# Fitting a nanobody to a Bacillus Atg14 domain-containing protein

Target sequence, possibly one domain of the full protein: MIDVHCDSCSNPFYIRLQEQSHVKGVIETFFVCPHCGKRTTAAVTNHEVRKKIDELKTLRLEIGRADSEKEIDILRLKVDKLKAEIDEKMTDLKQRYGKR

Starting nanobody: QVQLVESGGGLAQAGGSLRLSCAASGRTYDIDAMAWFRQPPGKEREFVAAGSLLGGNTYYADSVKGRFTISRDNAKNTVYLQMNSLKPEDTAVYYCAASSDILAPFRGGFDYWGQGTQVTVSS

Predicted structure:
Amino acid sequence: MIDVHCDSCSNPFYIRLQEQSHVKGVIETFFVCPHCGKRTTAAVTNHEVRKKIDELKTLRLEIGRADSEKEIDILRLKVDKLKAEIDEKMTDLKQRYGKR
Amino acid sequence: QVQLVESGGGLAQAGGSLRLSCAASGRTYDIDAMAWFRQPPGKEREFVAAGSLLGGNTYYADSVKGRFTISRDNAKNTVYLQMNSLKPEDTAVYYCAASSDILAPFRGGFDYWGQGTQVTVSS
């Protein structure tokens, strides 16, 4: 058994991730304690964030095929910038939708 | 090809503090989550704390919640575990782990592991 205990009621359980669609293409990933019903948000995305995650995957593939350290360095900077944008937007979305 | 190196372990007294570091190198651009695990003497490896590198999500084992804090320094590709109010039960080898799955803090499945750093807490 995985040692996961509820923050509220302390009973053990297995995390089962679920999704809920909200307005304007927002998707919340969450789980619920089966003993007390406490809901915990794992992630929140919208169309813009999901598109940026796809762009991130593309950049990572480009790094894998890059021929020079100069090209790799340029692409790493783009990845770092994009990850910071995703991080900021996902944090904001989680605060707005994950408190329900 | 991600290498993880833990440091900051050592001897502490009960009630004391230690800060562990995990420095990542290599293909660090592939990592979206990092975690700490520990193996107490004579026991199996157990989860301690994890954090997503996208979206700020963190998750803690009940036994360390409120005492340990995971944090990150993206410029150094380093994740920290601040361990306060240490107990003899925290004695273990602490391992850093990393994943390309942003949801790994909630479902596990870490692909990269460090070699561990010993933490010993005396009463």

The site on this Atg14 domain-containing protein spans two surfaces. Its helices carry basic residues, including Arg60, Arg76, Lys83 and Lys94, while neighboring strands and loops offer a hydrophobic patch around Leu17, Phe31 and Ala42. The nanobody's CDR1 loop faces the helices, CDR3 covers the patch, and CDR2 reaches both.

All structures and binding effects here are computed, not measured. Numbering runs sequentially along each chain and follows no antibody scheme. Each mutant is built from and compared with the reference, the best design so far.

## CDR2 and its neighbors

Leu54→Phe, in CDR2, is predicted to be tolerated. Leucine rests against the target's Lys83 and Ile86, and the larger ring also reaches Leu56, Asp87 and Met90. The broader contact brings no clear advantage, so the starting design remains the reference.

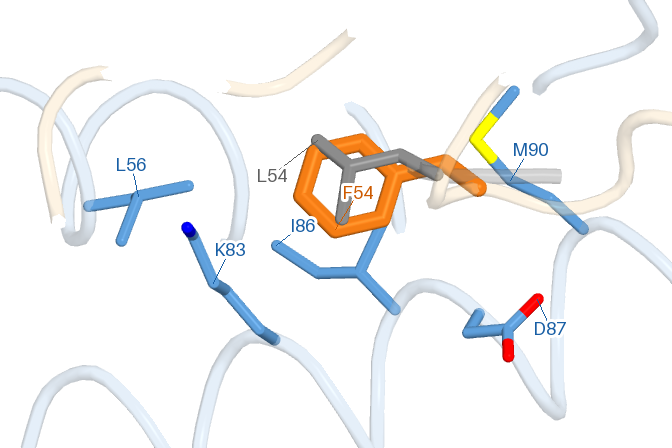
Leu54→Phe beside target Lys83, Ile86 and Met90, with the old side chain gray, the new one orange and target residues blue. Dashes in these pictures mark polar contacts in a single prediction; the text follows the consensus of the predictions, so the two can differ.

Combining Arg27→Ile and Asp32→Gly in CDR1, Gly55→Ser in CDR2 and Leu103→His in CDR3 is predicted to be severely damaging. The mutant cannot be placed reliably on the target. Removing Asp32's salt bridges to target Arg60 and Lys83 may matter, as may replacing the leucine against target Leu17, but these effects cannot be separated.

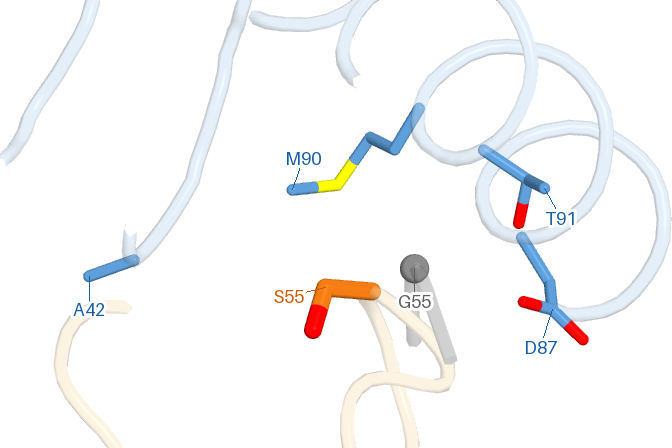
Gly55→Ser, laid onto the reference pose, near target Asp87, Met90 and Thr91.

Asn57→Asp is predicted to be harmless. This CDR2 asparagine hydrogen-bonds to the target's Lys94 and Ala42 backbone, whereas aspartate forms a salt bridge with Lys94. Meanwhile, framework Arg72 loses its bridge to target Asp87. The trade appears even and is not kept.

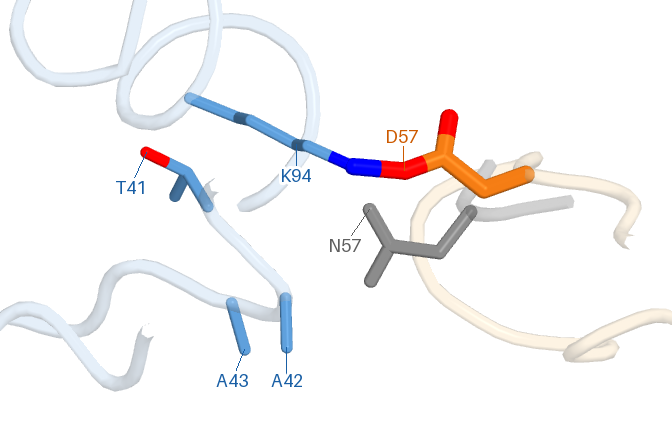
Asn57→Asp near target Ala42 and Lys94.

With Leu103→Glu in CDR3, the nanobody is less likely to bind, by the model. Leucine lies against target Leu17, while glutamate only grazes target Thr29. A carboxylate is costly to take out of water and probably suits this hydrophobic patch poorly.

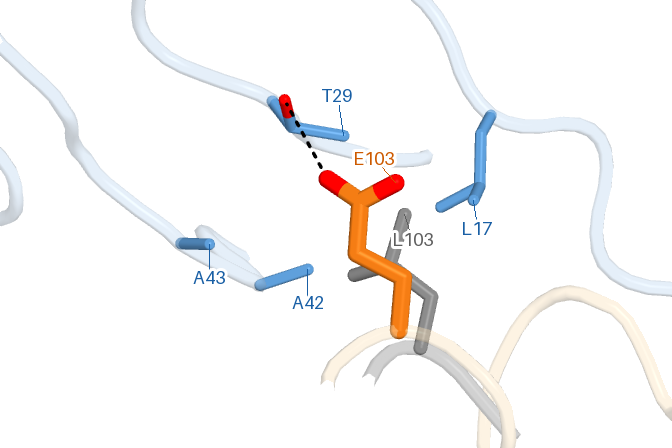
Leu103→Glu near target Leu17 and Thr29.

A mutant spanning all three loops, with Gly26→Ala, Asn57→Gly, Tyr59→Met and Phe106→Ile, is predicted to be harmful. Ile106 still sits on the target's hydrophobic patch, and Met59 meets target Val4. However, Gly57 gives up the asparagine's hydrogen bonds, and Asp32 loses its salt bridge to target Lys83. Those polar losses may outweigh the added packing.

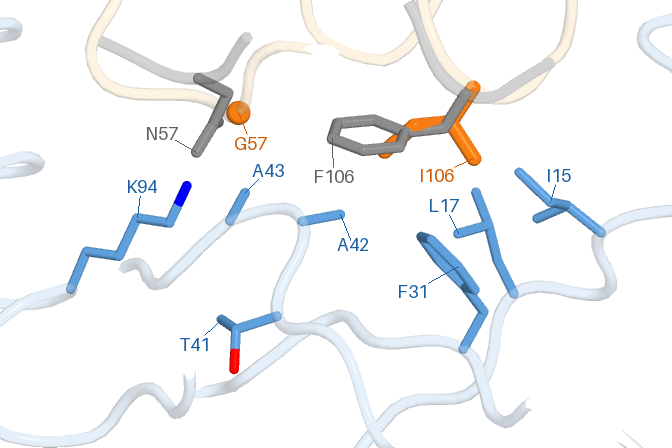
Phe106→Ile and Asn57→Gly with target Leu17, Phe31, Ala42 and Lys94.

On its own, Gly55→Ser is predicted to be tolerated. Glycine's backbone hydrogen-bonds to target Asp87; serine's bonds to target Thr91 instead, and the residue leans on target Met90. Neighboring CDR2 residues take over the link to Asp87. The reference stands, and serine alone seems unlikely to explain the earlier severe loss.

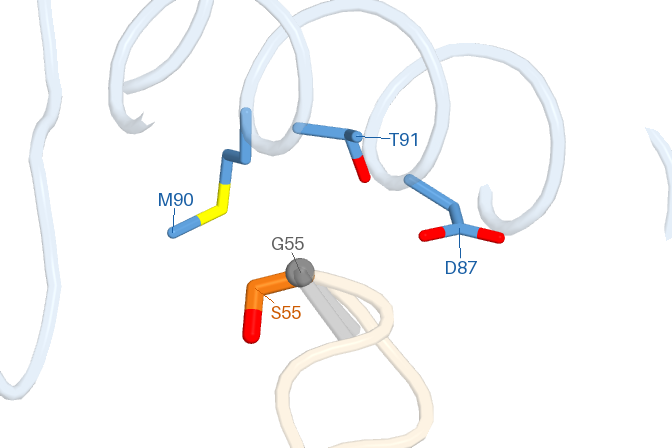
Gly55→Ser beside target Asp87, Met90 and Thr91.

## CDR1 on the helices

Tyr29→Phe leaves the nanobody about as likely to bind, by the model. Either ring lies against target Ile63 and Arg76, and the backbone hydrogen bond to target Arg60 survives. Tyrosine stays, though its hydroxyl appears dispensable.

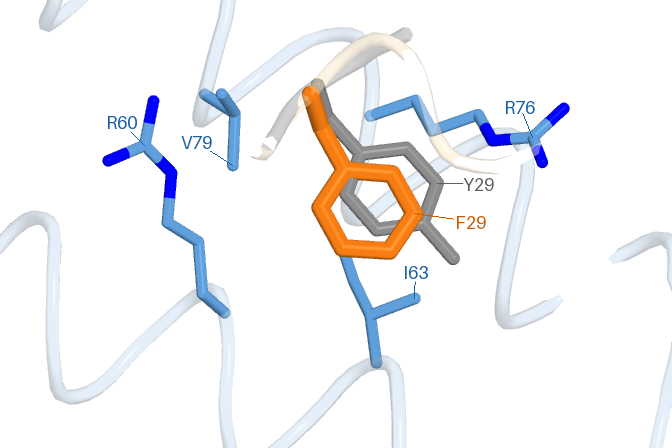
Tyr29→Phe among target Arg60, Ile63 and Arg76.

At the same position, Tyr29→Asp is predicted to be advantageous. Aspartate keeps the contacts with target Arg60 and Ile63, forms a salt bridge with target Arg76 and adds a backbone hydrogen bond to target Lys83. The nanobody's Arg27 now also engages Arg60 and Ile63. A small acidic side chain plausibly suits this basic surface better than a ring. This mutant becomes the reference.

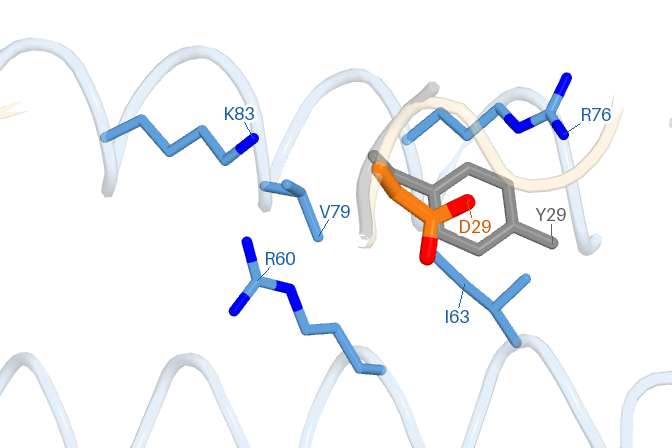
Tyr29→Asp among target Arg60, Ile63, Arg76 and Lys83.

## CDR2, CDR3 and the hydrophobic patch

Together, Leu53→Trp and Asn57→Thr in CDR2 with Arg107→Asn and Gly108→Pro in CDR3 are predicted to be damaging. Tryptophan, like leucine, hardly reaches target Asp87. Thr57 bonds to target Lys94 but not Ala42, and Asn107 loses the arginine's hold on target Met1 and Leu17. Pro108 settles against target Met1 and Ile2, apparently without compensating.

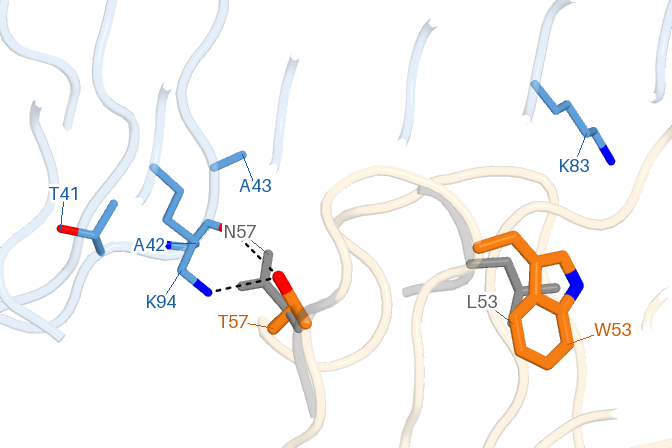
Asn57→Thr and Leu53→Trp with target Ala42, Lys83 and Lys94.

An overlapping set, Leu54→Phe, Asn57→Thr, Ala104→Gly and Arg107→Asn, is predicted to be harmless. Phe54 again spreads across the helical surface, and Thr57 this time bonds to the backbone of target Ala42. Position 104 has little contact to lose, while Asn107 only brushes target Met1. Thr57 and Asn107 can thus be accommodated in some combinations, but the reference is unchanged.

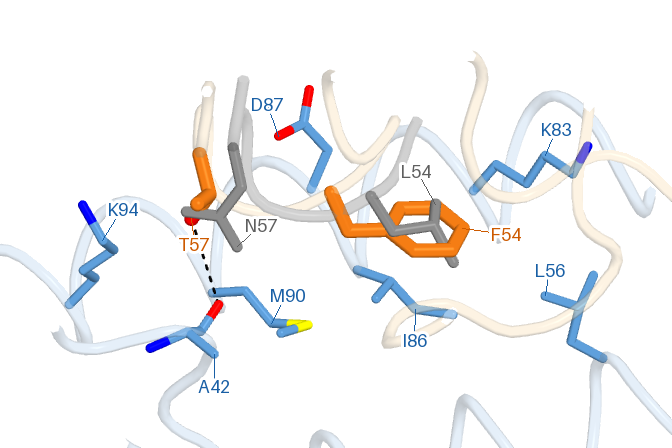
Leu54→Phe and Asn57→Thr with target Ala42, Ile86, Met90 and Lys94.

Leu54→Phe alone, now alongside Asp29, is once more predicted to be tolerated. The ring adds target Leu56, Asp87 and Met90 to leucine's contacts, while the nanobody's Asp30 loses a salt bridge to target Arg60. Touching more of the target need not improve a design, and leucine stays.

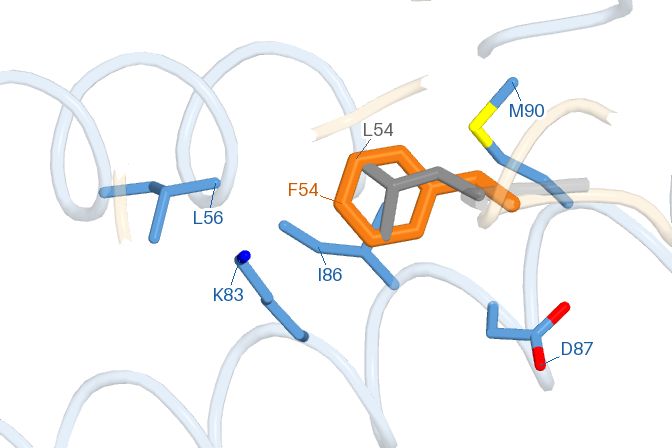
Leu54→Phe among target Leu56, Lys83, Ile86, Asp87 and Met90.

Phe106→Lys in CDR3 makes the nanobody far less likely to bind, by the model. The ring nestles among target Ile15, Leu17, Phe31 and Ala42, and with lysine no dependable pose emerges. The likely cause is that a flexible, charged side chain cannot replace a hydrophobic anchor.

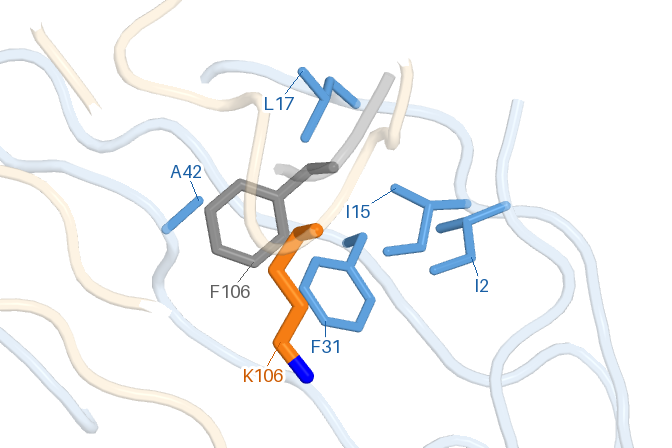
Phe106→Lys near target Ile15, Leu17, Phe31 and Ala42.

Further along CDR3, Phe110→Leu is predicted to be harmless. Neither side chain makes lasting contact with the target, which probably explains why this ring can be spared. The substitution is not carried forward.

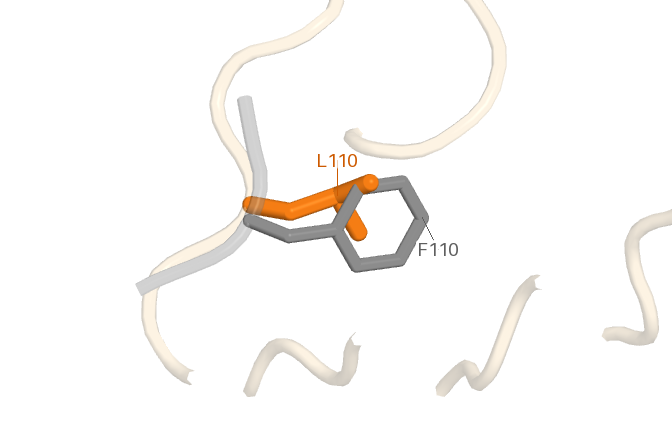
Phe110→Leu, with no target residue close enough to be drawn.

## CDR1 beside the target's Lys83

Ile31→Phe is predicted to be harmful. The backbone hydrogen bond to target Lys83 persists, but the nanobody's Arg27 slips away from target Ile63. The new side chain may be altering the loop's shape.

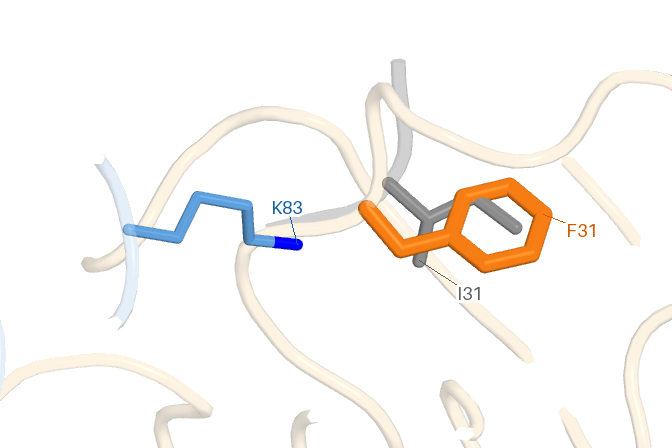
Ile31→Phe beside target Lys83.

Ile31→Leu also leaves the nanobody less likely to bind, by the model. The same backbone bond remains, and the contacts do not explain the loss. Isoleucine branches closer to the backbone than either replacement, which could help shape CDR1. It stays in the reference.

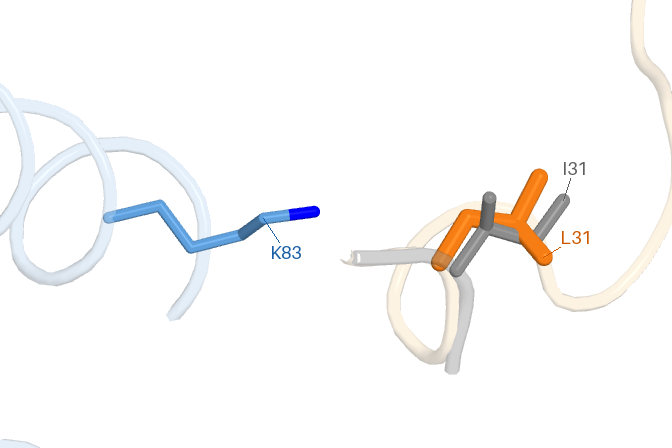
Ile31→Leu beside target Lys83.

## The target's strands and N-terminus

The combination of Asp30→Ile, Leu54→Phe, Asn57→Phe and Gly108→Pro is predicted to be helpful. Ile30 exchanges a salt bridge with target Arg60 for packing against it, and Phe54 extends to target Asp87 and Met90. Phe57 gives up hydrogen bonds to lie across target Thr40, Thr41, Ala42 and Lys94. Where glycine made only faint contact, Pro108 forms a backbone hydrogen bond with target Met1.

Broader packing may offset the polar losses, which include Asp29's salt bridge to target Arg76. No single substitution can take the credit, and all four enter the reference.

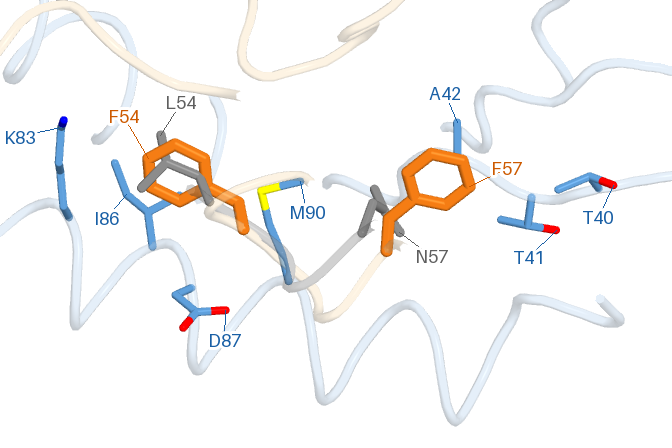
Leu54→Phe and Asn57→Phe with target Thr41, Ala42, Ile86 and Met90.

Tyr59→Arg in CDR2 is predicted to be advantageous. Tyrosine touches target Val4, Asp7, Phe31 and Thr40, while arginine rests only on target Ile2, so local contacts do not explain the gain. The interface may settle differently: Thr28 gains a backbone hydrogen bond to target Lys83, Asp29 meets target Val79, and Phe54 reaches target Leu56. Arg59 is carried forward.

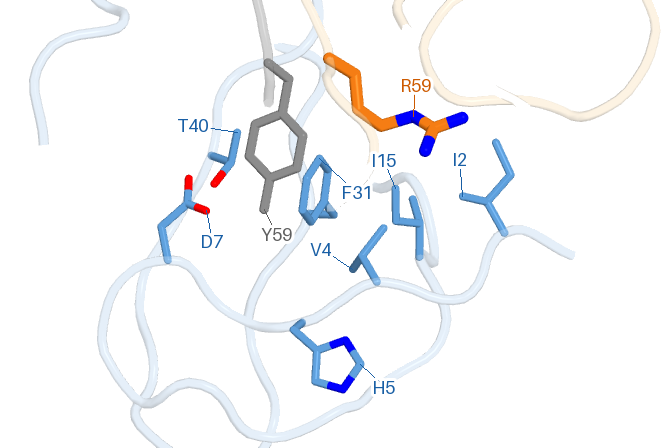
Tyr59→Arg near target Ile2, Val4, Asp7 and Phe31.

Making Asp29→Phe, Phe57→Ser, Arg59→Tyr and Ala104→Gly together is predicted to be severely harmful. Phe29 loses aspartate's contacts and merely skims target Arg76, and the nanobody's Gly26 and Arg27 lose their hydrogen bonds to the helices. Ser57 trades broad packing for hydrogen bonds to target Ala42 and Lys94, Tyr59 meets target Phe31, and position 104 stays out of contact. A loosened CDR1 may contribute, though the mutant also undoes the favorable arginine.

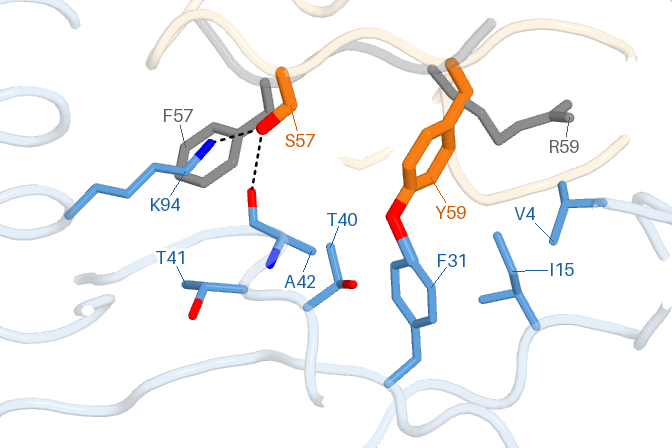
Phe57→Ser and Arg59→Tyr with target Phe31, Ala42 and Lys94.

## The whole interface

The best design carries Tyr29→Asp, Asp30→Ile, Leu54→Phe, Asn57→Phe, Tyr59→Arg and Gly108→Pro. By the model, it is far more likely to bind than the starting nanobody, and its interface is predicted with confidence.

Final nanobody: QVQLVESGGGLAQAGGSLRLSCAASGRTDIIDAMAWFRQPPGKEREFVAAGSLFGGFTRYADSVKGRFTISRDNAKNTVYLQMNSLKPEDTAVYYCAASSDILAPFRPGFDYWGQGTQVTVSS

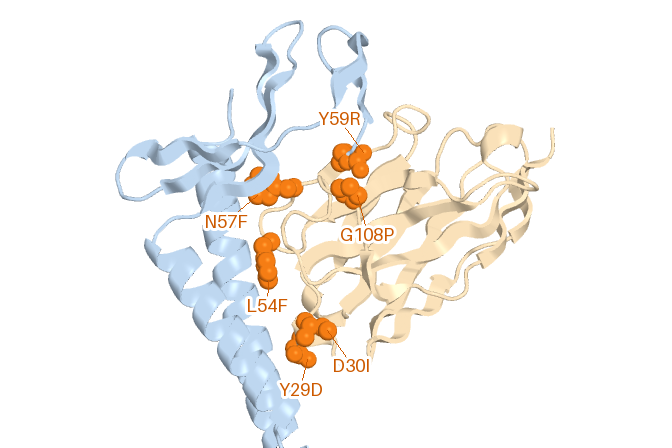
The final complex, with the target pale blue, the nanobody pale orange and side chains that differ from the start as orange spheres.

On the target's hydrophobic patch, the predictions favor nonpolar CDR3 side chains, Phe106 above all and Leu103 beside it. On the basic helices, they favor a CDR1 that hydrogen-bonds through its backbone, with aspartate at 29 and isoleucine at 31. In CDR2 they prefer arginine to tyrosine at 59. Rings at 54 and 57 are favored as a set with Ile30 and Pro108, although Phe54 alone makes little difference.

The substitutions to avoid, by the same predictions, are those that put charge at nanobody positions 103 or 106, or replace Ile31, even with something as similar as leucine.